The target is a metalloregulator of the ArsR/SmtB family of transcription factors, from Nicoliella spurrieriana. The binding site is mostly helical, with a loop and part of a strand alongside. The binder is a nanobody, numbered sequentially along its chain rather than by an antibody scheme.

Target sequence: MLSNINRLKILYLLDGQALSVNQIAEAIQLEQSAVSHQLKILRDFQLVNVNQVGKNKEYQVDDPHIFDIINEAVEHSDHVMRGVEHGK

Starting nanobody: QVQLVESGGGLVQVGGSLRLSCVVSGSVSSFNSLGWYRQAPGKRREMVADIFLEDMNFYAGSVKGRFTISRDNAKKTSYLQMNNVKPEDTGVYYCRLRTSGSYWGQGTQVTVSS

A model of the two together, with the target as the first chain:
Amino acid sequence: MLSNINRLKILYLLDGQALSVNQIAEAIQLEQSAVSHQLKILRDFQLVNVNQVGKNKEYQVDDPHIFDIINEAVEHSDHVMRGVEHGK
Amino acid sequence: QVQLVESGGGLVQVGGSLRLSCVVSGSVSSFNSLGWYRQAPGKRREMVADIFLEDMNFYAGSVKGRFTISRDNAKKTSYLQMNNVKPEDTGVYYCRLRTSGSYWGQGTQVTVSS
Repeated sequence: MLSNINRLKILYLLDGQALSVNQIAEAIQLEQSAVSHQLKILRDFQLVNVNQVGKNKEYQVDDPHIFDIINEAVEHSDHVMRGVEHGK
Repeated sequence: QVQLVESGGGLVQVGGSLRLSCVVSGSVSSFNSLGWYRQAPGKRREMVADIFLEDMNFYAGSVKGRFTISRDNAKKTSYLQMNNVKPEDTGVYYCRLRTSGSYWGQGTQVTVSS
């Protein structure tokens, strides 16, 4: 789940706000079809919900606790990936 | 205890420029993102710009090409350069830090006048 950078970007955008496919696509500079595909995956894993707002669908994360877990995982992965440089 | 303090808000004329700053104080080991949101009266808060993992800049479509986000990790500071401002840019601007937790500033008012 977290290894896909575009899926991670989408989750971060949805933290504290609800956005349409078009708004997400503009923000991360992806085609709407690619964003739609990632949102389907996130919805299938019950990480995002969809609501009808006027004529548009908006996606959001209902449980902010998931972002505490995601943020911790990203920090841990960043530390590991940077590694220990020689002479440290 | 982590605190975020925004500054640089105020009155700016249409077409003008303004630079917002957000200083992070307290003990933080790293930043996953340090970004800016805004809220106009009667509207919900929206993302304006964010720097994710040091080098991935996100911009709302409405500000792309006019606003520039940057940060100085040594000073624990995020900057939002607002150029060619429009009346719809009026609102309270909040900075947000994401690390192992999520933190918000108190907000700074930006008012665009003709």

Nothing here is measured: all structures and binding effects are computed predictions.

At the start, the binder's CDR2 lies against the target's Leu8, Lys9, Tyr12, Leu13 and Ile28. CDR3 makes polar contacts with the target's Asp15, Asn71 and Glu75, and framework Arg44 pairs with the target's Glu58. Every swap below is in the binder.

## Trial 1

Given T99S/S100R, the binder is predicted to bind better. Both of these CDR3 positions lose their hydrogen bonds to the target's Glu75, position 99 also loses one to Asn71, and the new arginine only grazes the target's Glu72. Elsewhere, binder Phe52 and Phe58 gain packing on the target's Ile5 and Ala27, while binder Arg98 loses its salt bridge to Asp15.

Added positive charge may suit this acidic stretch, but the contacts do not clearly explain the gain. This variant becomes the current lead.

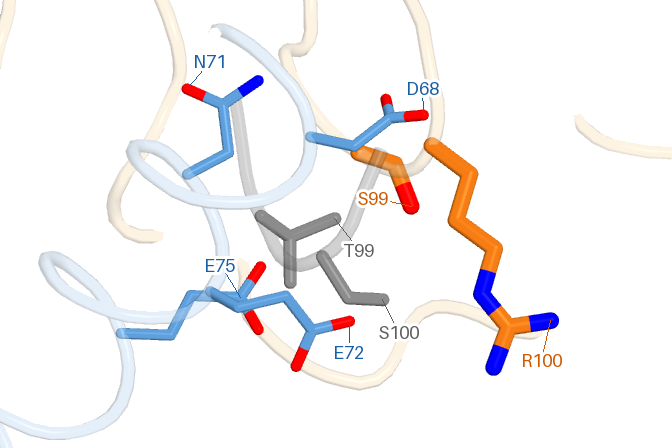
T99S/S100R near the target's Asp68, Asn71, Glu72 and Glu75, with old side chains gray, new ones orange and target residues blue. The close-ups each come from a single predicted structure, whose polar contacts are dashed; a bond that most other predictions lack is treated as absent in the text.

## Trial 2

The N32H/F58L variant is a worse predicted binder than the current lead. In the lead, CDR1 Asn32 hydrogen-bonds to the target's Asp78, and CDR2 Phe58 covers the target's Lys9, Leu13, Ala27 and Ile28. Leucine may fill that patch less well, but the variant has no reliable pose to check.

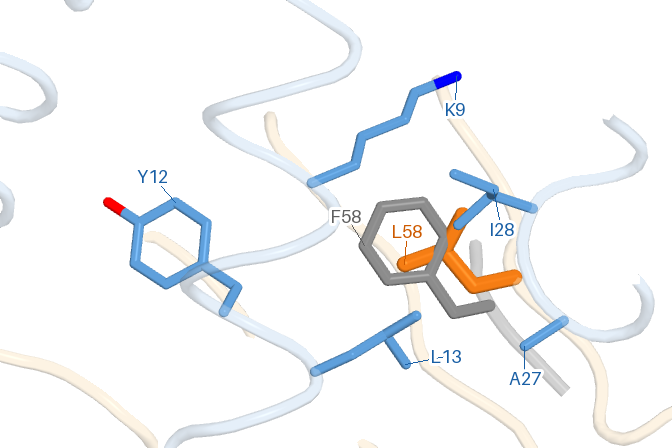
F58L beside the target's Lys9, Tyr12, Leu13, Ala27 and Ile28.

## Trial 3

Between the current lead and V28A/N32I, the better predicted binder is the lead. Both swaps are in CDR1, where Val28 makes no lasting contact. Isoleucine cannot keep Asn32's hydrogen bond to the target's Asp78, and with the variant's placement uncertain, no replacement contact can be identified.

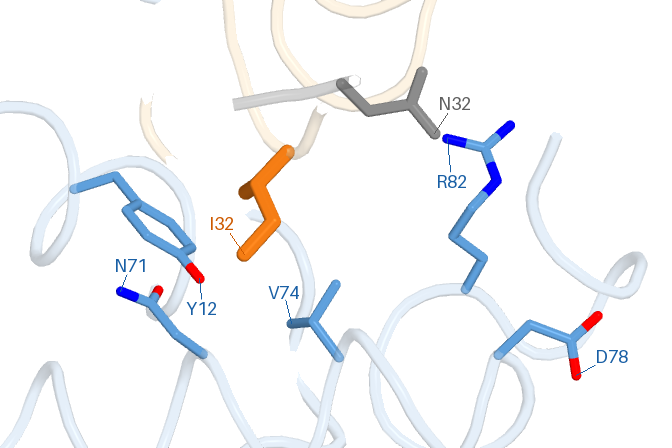
N32I with the target's Tyr12, Asn71, Val74, Asp78 and Arg82.

## Trial 4

Once D50I/R98W is in the sequence, predicted affinity is about the same. In a shifted pose, CDR2 Ile50 packs on the target's Tyr12, which Asp50 only brushed. Trp98 keeps the arginine's packing on Tyr12, drops its bond to that residue's backbone, and adds packing on the target's Phe67 and hydrogen bonds to Asp15 and Asn71.

Binder Ser33 and Met47 gain packing, but Ile51 loses its backbone bond to the target's Tyr12 and Phe58 leaves Ala27. Gains and losses seem to cancel, and the lead stays.

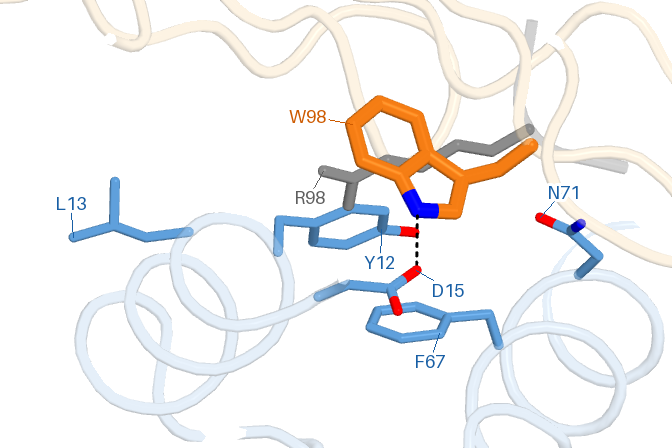
R98W among the target's Tyr12, Leu13, Asp15, Phe67 and Asn71.

## Trial 5

By the model's reckoning, N32S/R100K/G101E is a far weaker binder than the current lead, and it finds no dependable pose. Serine shortens the side chain that bonds to the target's Asp78, while lysine keeps the charge at position 100. CDR3 Gly101 lies near the target's Asp68 and Asn71, so a glutamate there could bring crowding and charge repulsion.

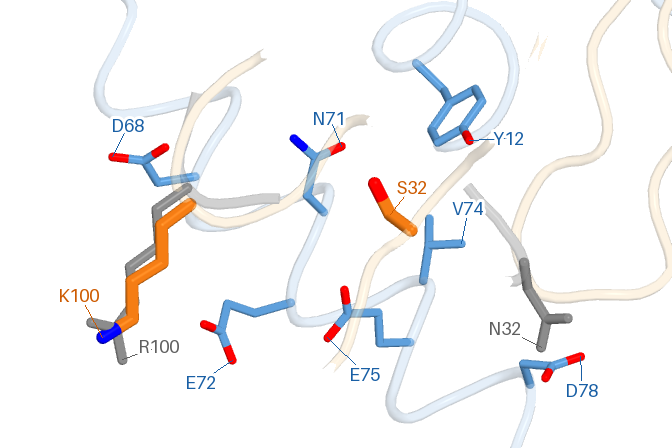
N32S/R100K laid onto the earlier design's pose, near the target's Asp68, Asn71, Glu72, Glu75 and Asp78.

## Trial 6

Under S30G/N32I/E54D, the modelled interaction is strongly disfavoured. CDR1 Ser30 only skims the target's Glu75, and Asn32's bond to Asp78 is given up. CDR2 Glu54 sits close to that same target aspartate, and E54D keeps the like charge. The variant cannot be placed with confidence, so the cause is unresolved.

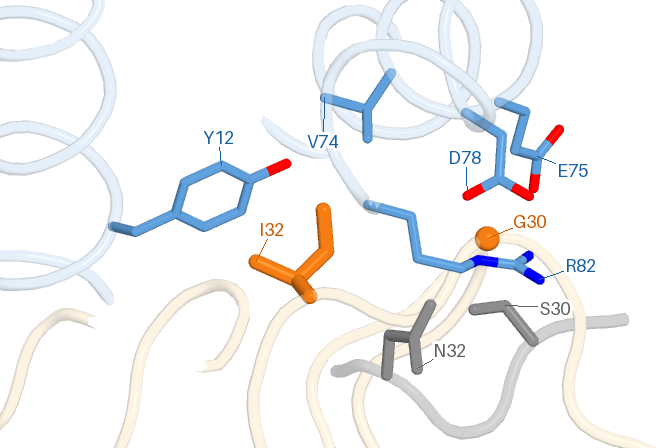
S30G/N32I with the target's Tyr12, Val74, Glu75, Asp78 and Arg82.

## Trial 7

If the binder is given F58W/R96W, it is expected to bind far worse, and no convincing pose emerges. CDR3 Arg96 holds the target's Asp15 through packing, a salt bridge and a bond to its backbone. Tryptophan cannot supply that charge, and at position 58 it may be too bulky for the patch around the target's Leu13 and Ile28. Either swap could be responsible.

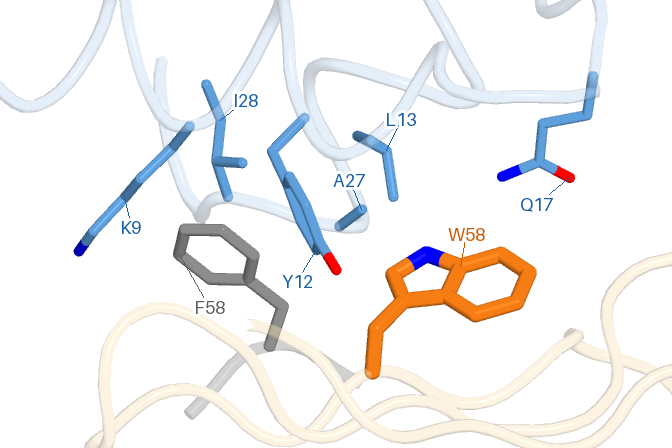
F58W against the target's Lys9, Tyr12, Leu13, Gln17, Ala27 and Ile28.

## Trial 8

The L53F/R98L variant is a far worse predicted binder than the current lead. CDR2 Leu53 rests on the target's Met81, and Arg98 packs on the target's Tyr12 and bonds to its backbone. The swaps enlarge the first side chain and strip the second of its hydrogen-bond donors, but without a trustworthy pose their effects cannot be separated.

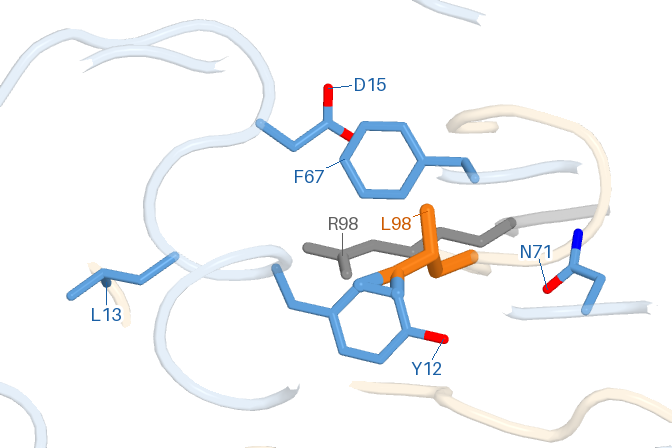
R98L near the target's Tyr12, Leu13, Asp15, Phe67 and Asn71.

## Trial 9

Of the current lead and N32I/L34I/E54G, the lead is predicted to bind better. Glycine removes the like charge beside the target's Asp78, but isoleucine at 32 removes the hydrogen bond to it. CDR1 Leu34 has no stable target contact. The pose is uncertain, and relieving the repulsion appears insufficient in this combination.

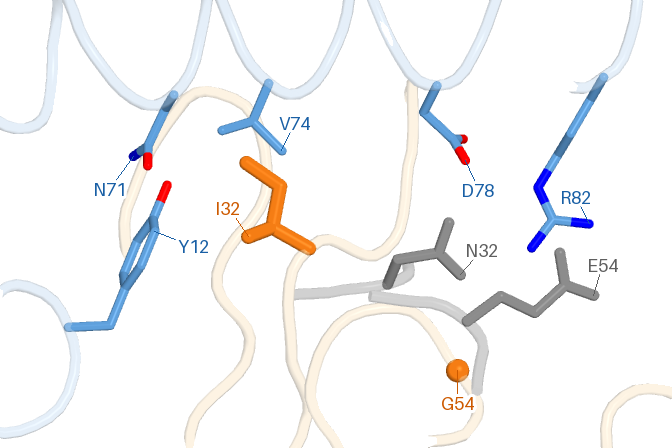
N32I/E54G with the target's Tyr12, Asn71, Val74, Asp78 and Arg82.

## Trial 10

With D50N/F52Y/R98L in place, computed affinity is essentially unchanged. Phe52 spans the target's Ile5, Leu8, Lys9, Tyr12 and Val74, whereas Tyr52, in a shifted pose, packs on Tyr12 and Asp15 and hydrogen-bonds to the latter. Leu98 moves to the target's Phe67, with a backbone bond to Asn71, and Asn50 makes no steady contact.

Binder Leu53 and Met56 gain packing, while Met47 and Ile51 lose backbone bonds and Phe58 loses the target's Ala27. Arg98 thus looks replaceable when the interface can rearrange. The lead stays.

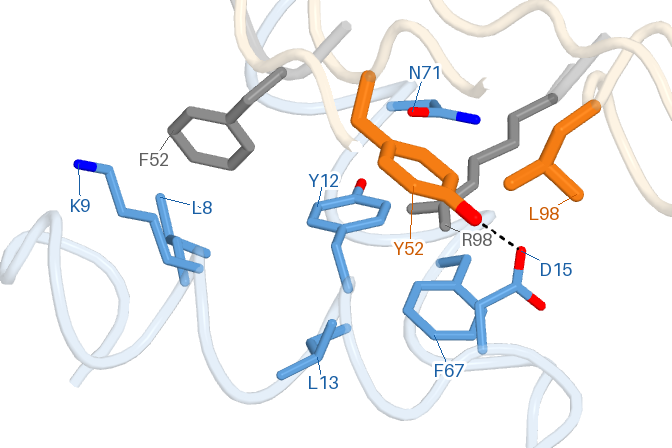
F52Y/R98L among the target's Leu8, Lys9, Tyr12, Asp15, Phe67 and Asn71.

## Trial 11

The model rates S30E/I51M/L53F a weaker binder than the current lead and gives it no firm pose. Glu30 would put negative charge near the target's Glu75. CDR2 Ile51 bonds to the target's Tyr12 through its backbone, which methionine could also do. Phe53, replacing the leucine on the target's Met81, appears in a second losing variant, though never alone.

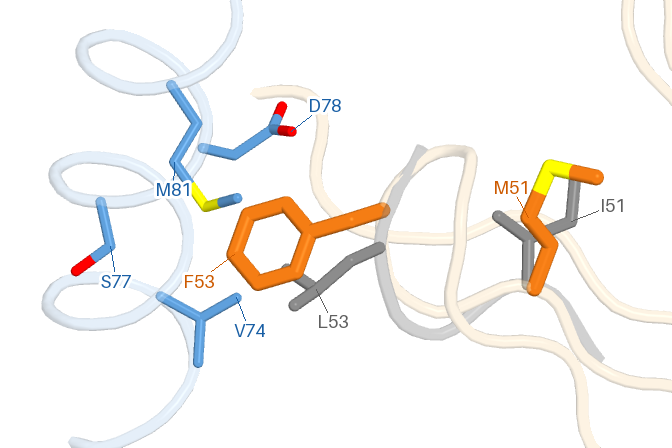
I51M/L53F with the target's Val74, Ser77, Asp78 and Met81.

## Trial 12

Under S33V/F52Y/F58Y, predicted binding is heavily disfavoured, with no settled pose. Valine adds a branched side chain where CDR1 Ser33 lightly touches the target's Tyr12 and Glu75, and both phenylalanines gain hydroxyls at largely nonpolar contacts. Since Tyr52 is tolerated in trial 10, the trouble may lie in the other swaps or the combination.

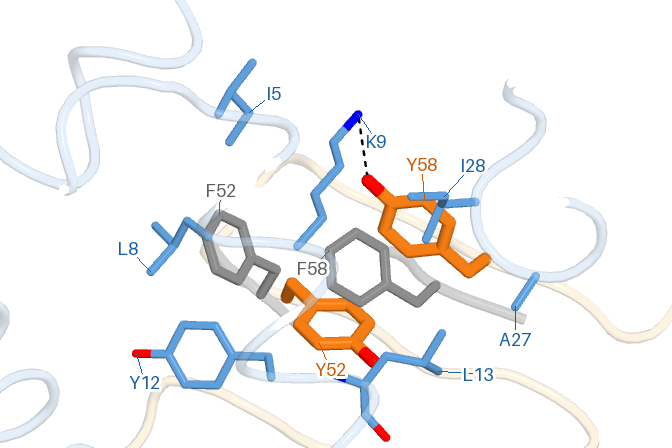
F52Y/F58Y over the target's Ile5, Leu8, Lys9, Tyr12, Leu13, Ala27 and Ile28.

## Trial 13

Given F52E/R98L, the binder is expected to bind far worse and cannot be reliably positioned. Glutamate replaces a ring packed among the target's Ile5, Leu8, Tyr12 and Val74, where burying a charge is probably costly. Arg98's bond to the Tyr12 backbone also goes. Leu98 holds even alongside an aromatic residue at 52 in trial 10, which casts suspicion on the glutamate without isolating it.

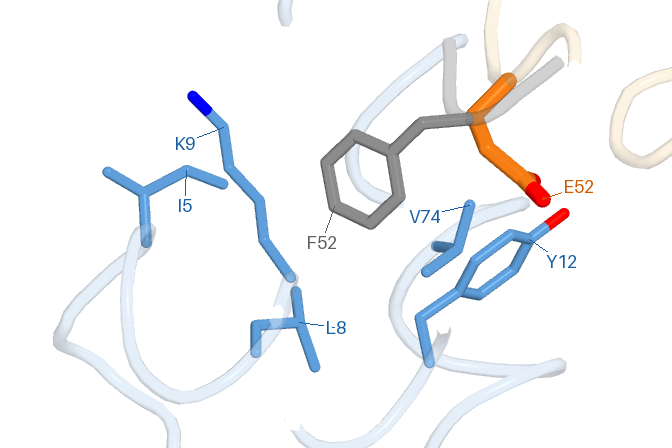
F52E laid onto the earlier design's pose, among the target's Ile5, Leu8, Lys9, Tyr12 and Val74.

## Trial 14

The S30G/N32I/E54G variant is a far worse predicted binder than the current lead, again without a credible pose. It gives up the light contact with the target's Glu75 and the hydrogen bond to Asp78. It differs from trial 6 only at position 54, so removing that negative charge does not rescue S30G/N32I.

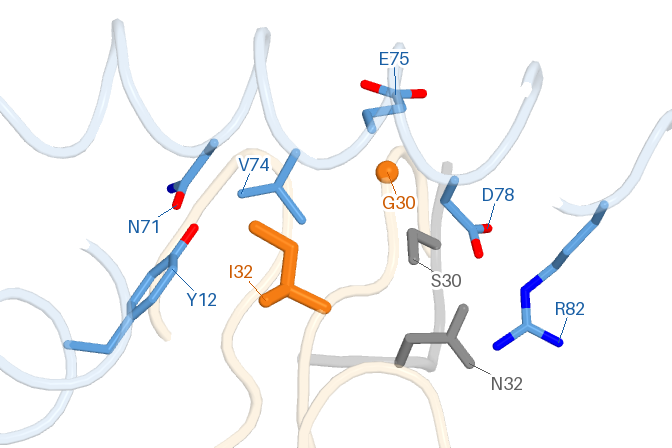
S30G/N32I beside the target's Tyr12, Asn71, Val74, Glu75, Asp78 and Arg82.

## Trial 15

Of the current lead and F31N/N32I/S33G, the better predicted binder is the variant, by a wide margin. The pose shifts, and position 32 trades its hydrogen bond to the target's Asp78 for packing on Tyr12, Phe67 and Ile70, a nonpolar cluster well suited to isoleucine. Gly33 just touches the target's Tyr12, and position 31 has no steady contact before or after.

Binder Asp50 now packs on and hydrogen-bonds to the target's Tyr12, and Phe52 exchanges Ile5 for Ile70. Binder Met47 loses its backbone bond to the target's Gln17, and Arg96 its salt bridge to Asp15.

Every earlier variant with N32I loses ground, so its neighbours probably matter: Asn31 and Gly33 may let CDR1 turn the isoleucine into the cluster. All three swaps are carried forward as the current lead.

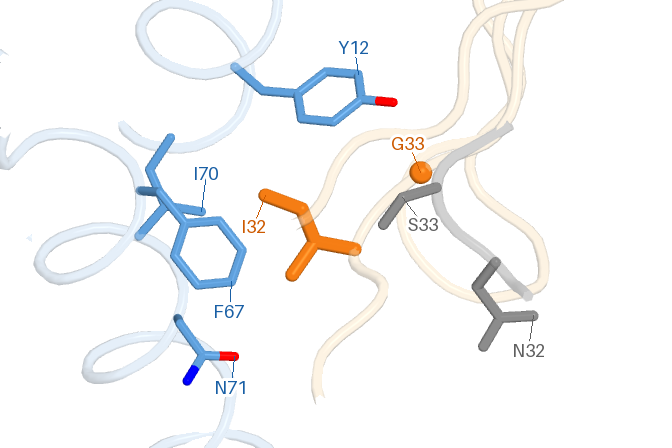
N32I/S33G with the old binder laid onto the new pose, against the target's Tyr12, Phe67, Ile70 and Asn71.

## Trial 16

Once L53R/D55M/M56F is in CDR2, predicted affinity is higher. Arg53 keeps the leucine's packing on the target's Val74 and adds a salt bridge to Asp78. Met55 grazes the target's Val74 and Ser77, where Asp55 had no steady contact, and Phe56 takes over the methionine's packing on Ile5 and Lys9. Binder Ile32 gains the target's Asn71, while Phe52 loses Lys9.

The salt bridge and the removal of an acid near an acidic surface are plausible contributors, though neither is tested alone. The swaps are kept.

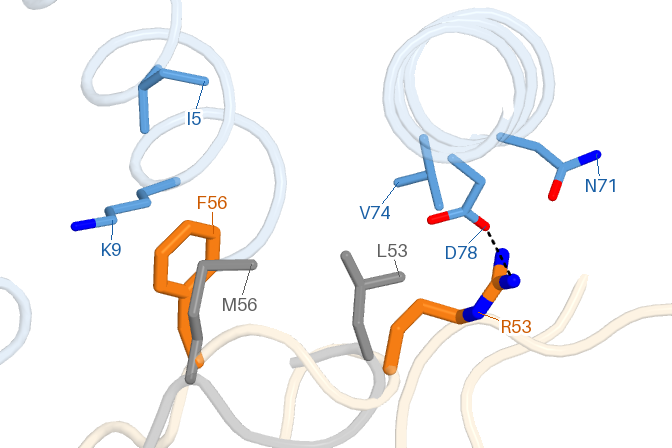
L53R/M56F near the target's Ile5, Lys9, Asn71, Val74 and Asp78.

## The resulting design

The best design overall combines T99S/S100R, F31N/N32I/S33G and L53R/D55M/M56F. It has a confidently modelled interface and is predicted to bind far better than the starting nanobody.

Final nanobody: QVQLVESGGGLVQVGGSLRLSCVVSGSVSSNIGLGWYRQAPGKRREMVADIFREMFNFYAGSVKGRFTISRDNAKKTSYLQMNNVKPEDTGVYYCRLRSRGSYWGQGTQVTVSS

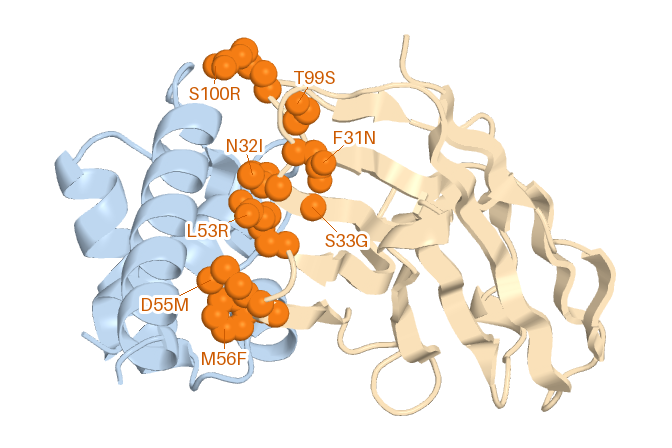
The whole final complex, with the target pale blue, the binder pale orange and side chains that differ from the start as orange spheres.

## What the target wants

The predictions favour a binder built around the target's Tyr12. Binder Ile32, Asp50, Phe52, Phe58 and Arg98 all pack on it, and Asp50, Arg98 and the Ile51 backbone supply hydrogen bonds. The surrounding surface suits nonpolar side chains: Phe52 on the target's Leu8, Ile70 and Val74, Phe56 on Ile5 and Lys9, and Phe58 on Leu13, Ala27 and Ile28. Ile32 reaches the target's Phe67 and Ile70, but is favoured only in the company of Asn31 and Gly33.

The acidic rim suits arginines. Binder Arg44, Arg53 and Arg100 pair with the target's Glu58, Asp78 and Asp68 respectively, while Arg96 and Arg98 bond to the backbone of Asp15.

The predictions discourage new acidic residues at binder positions 30, 52 and 101, phenylalanine at 53, and replacing Phe58 or Arg96. Each of these is tried only alongside other swaps, so they are cautions rather than rules.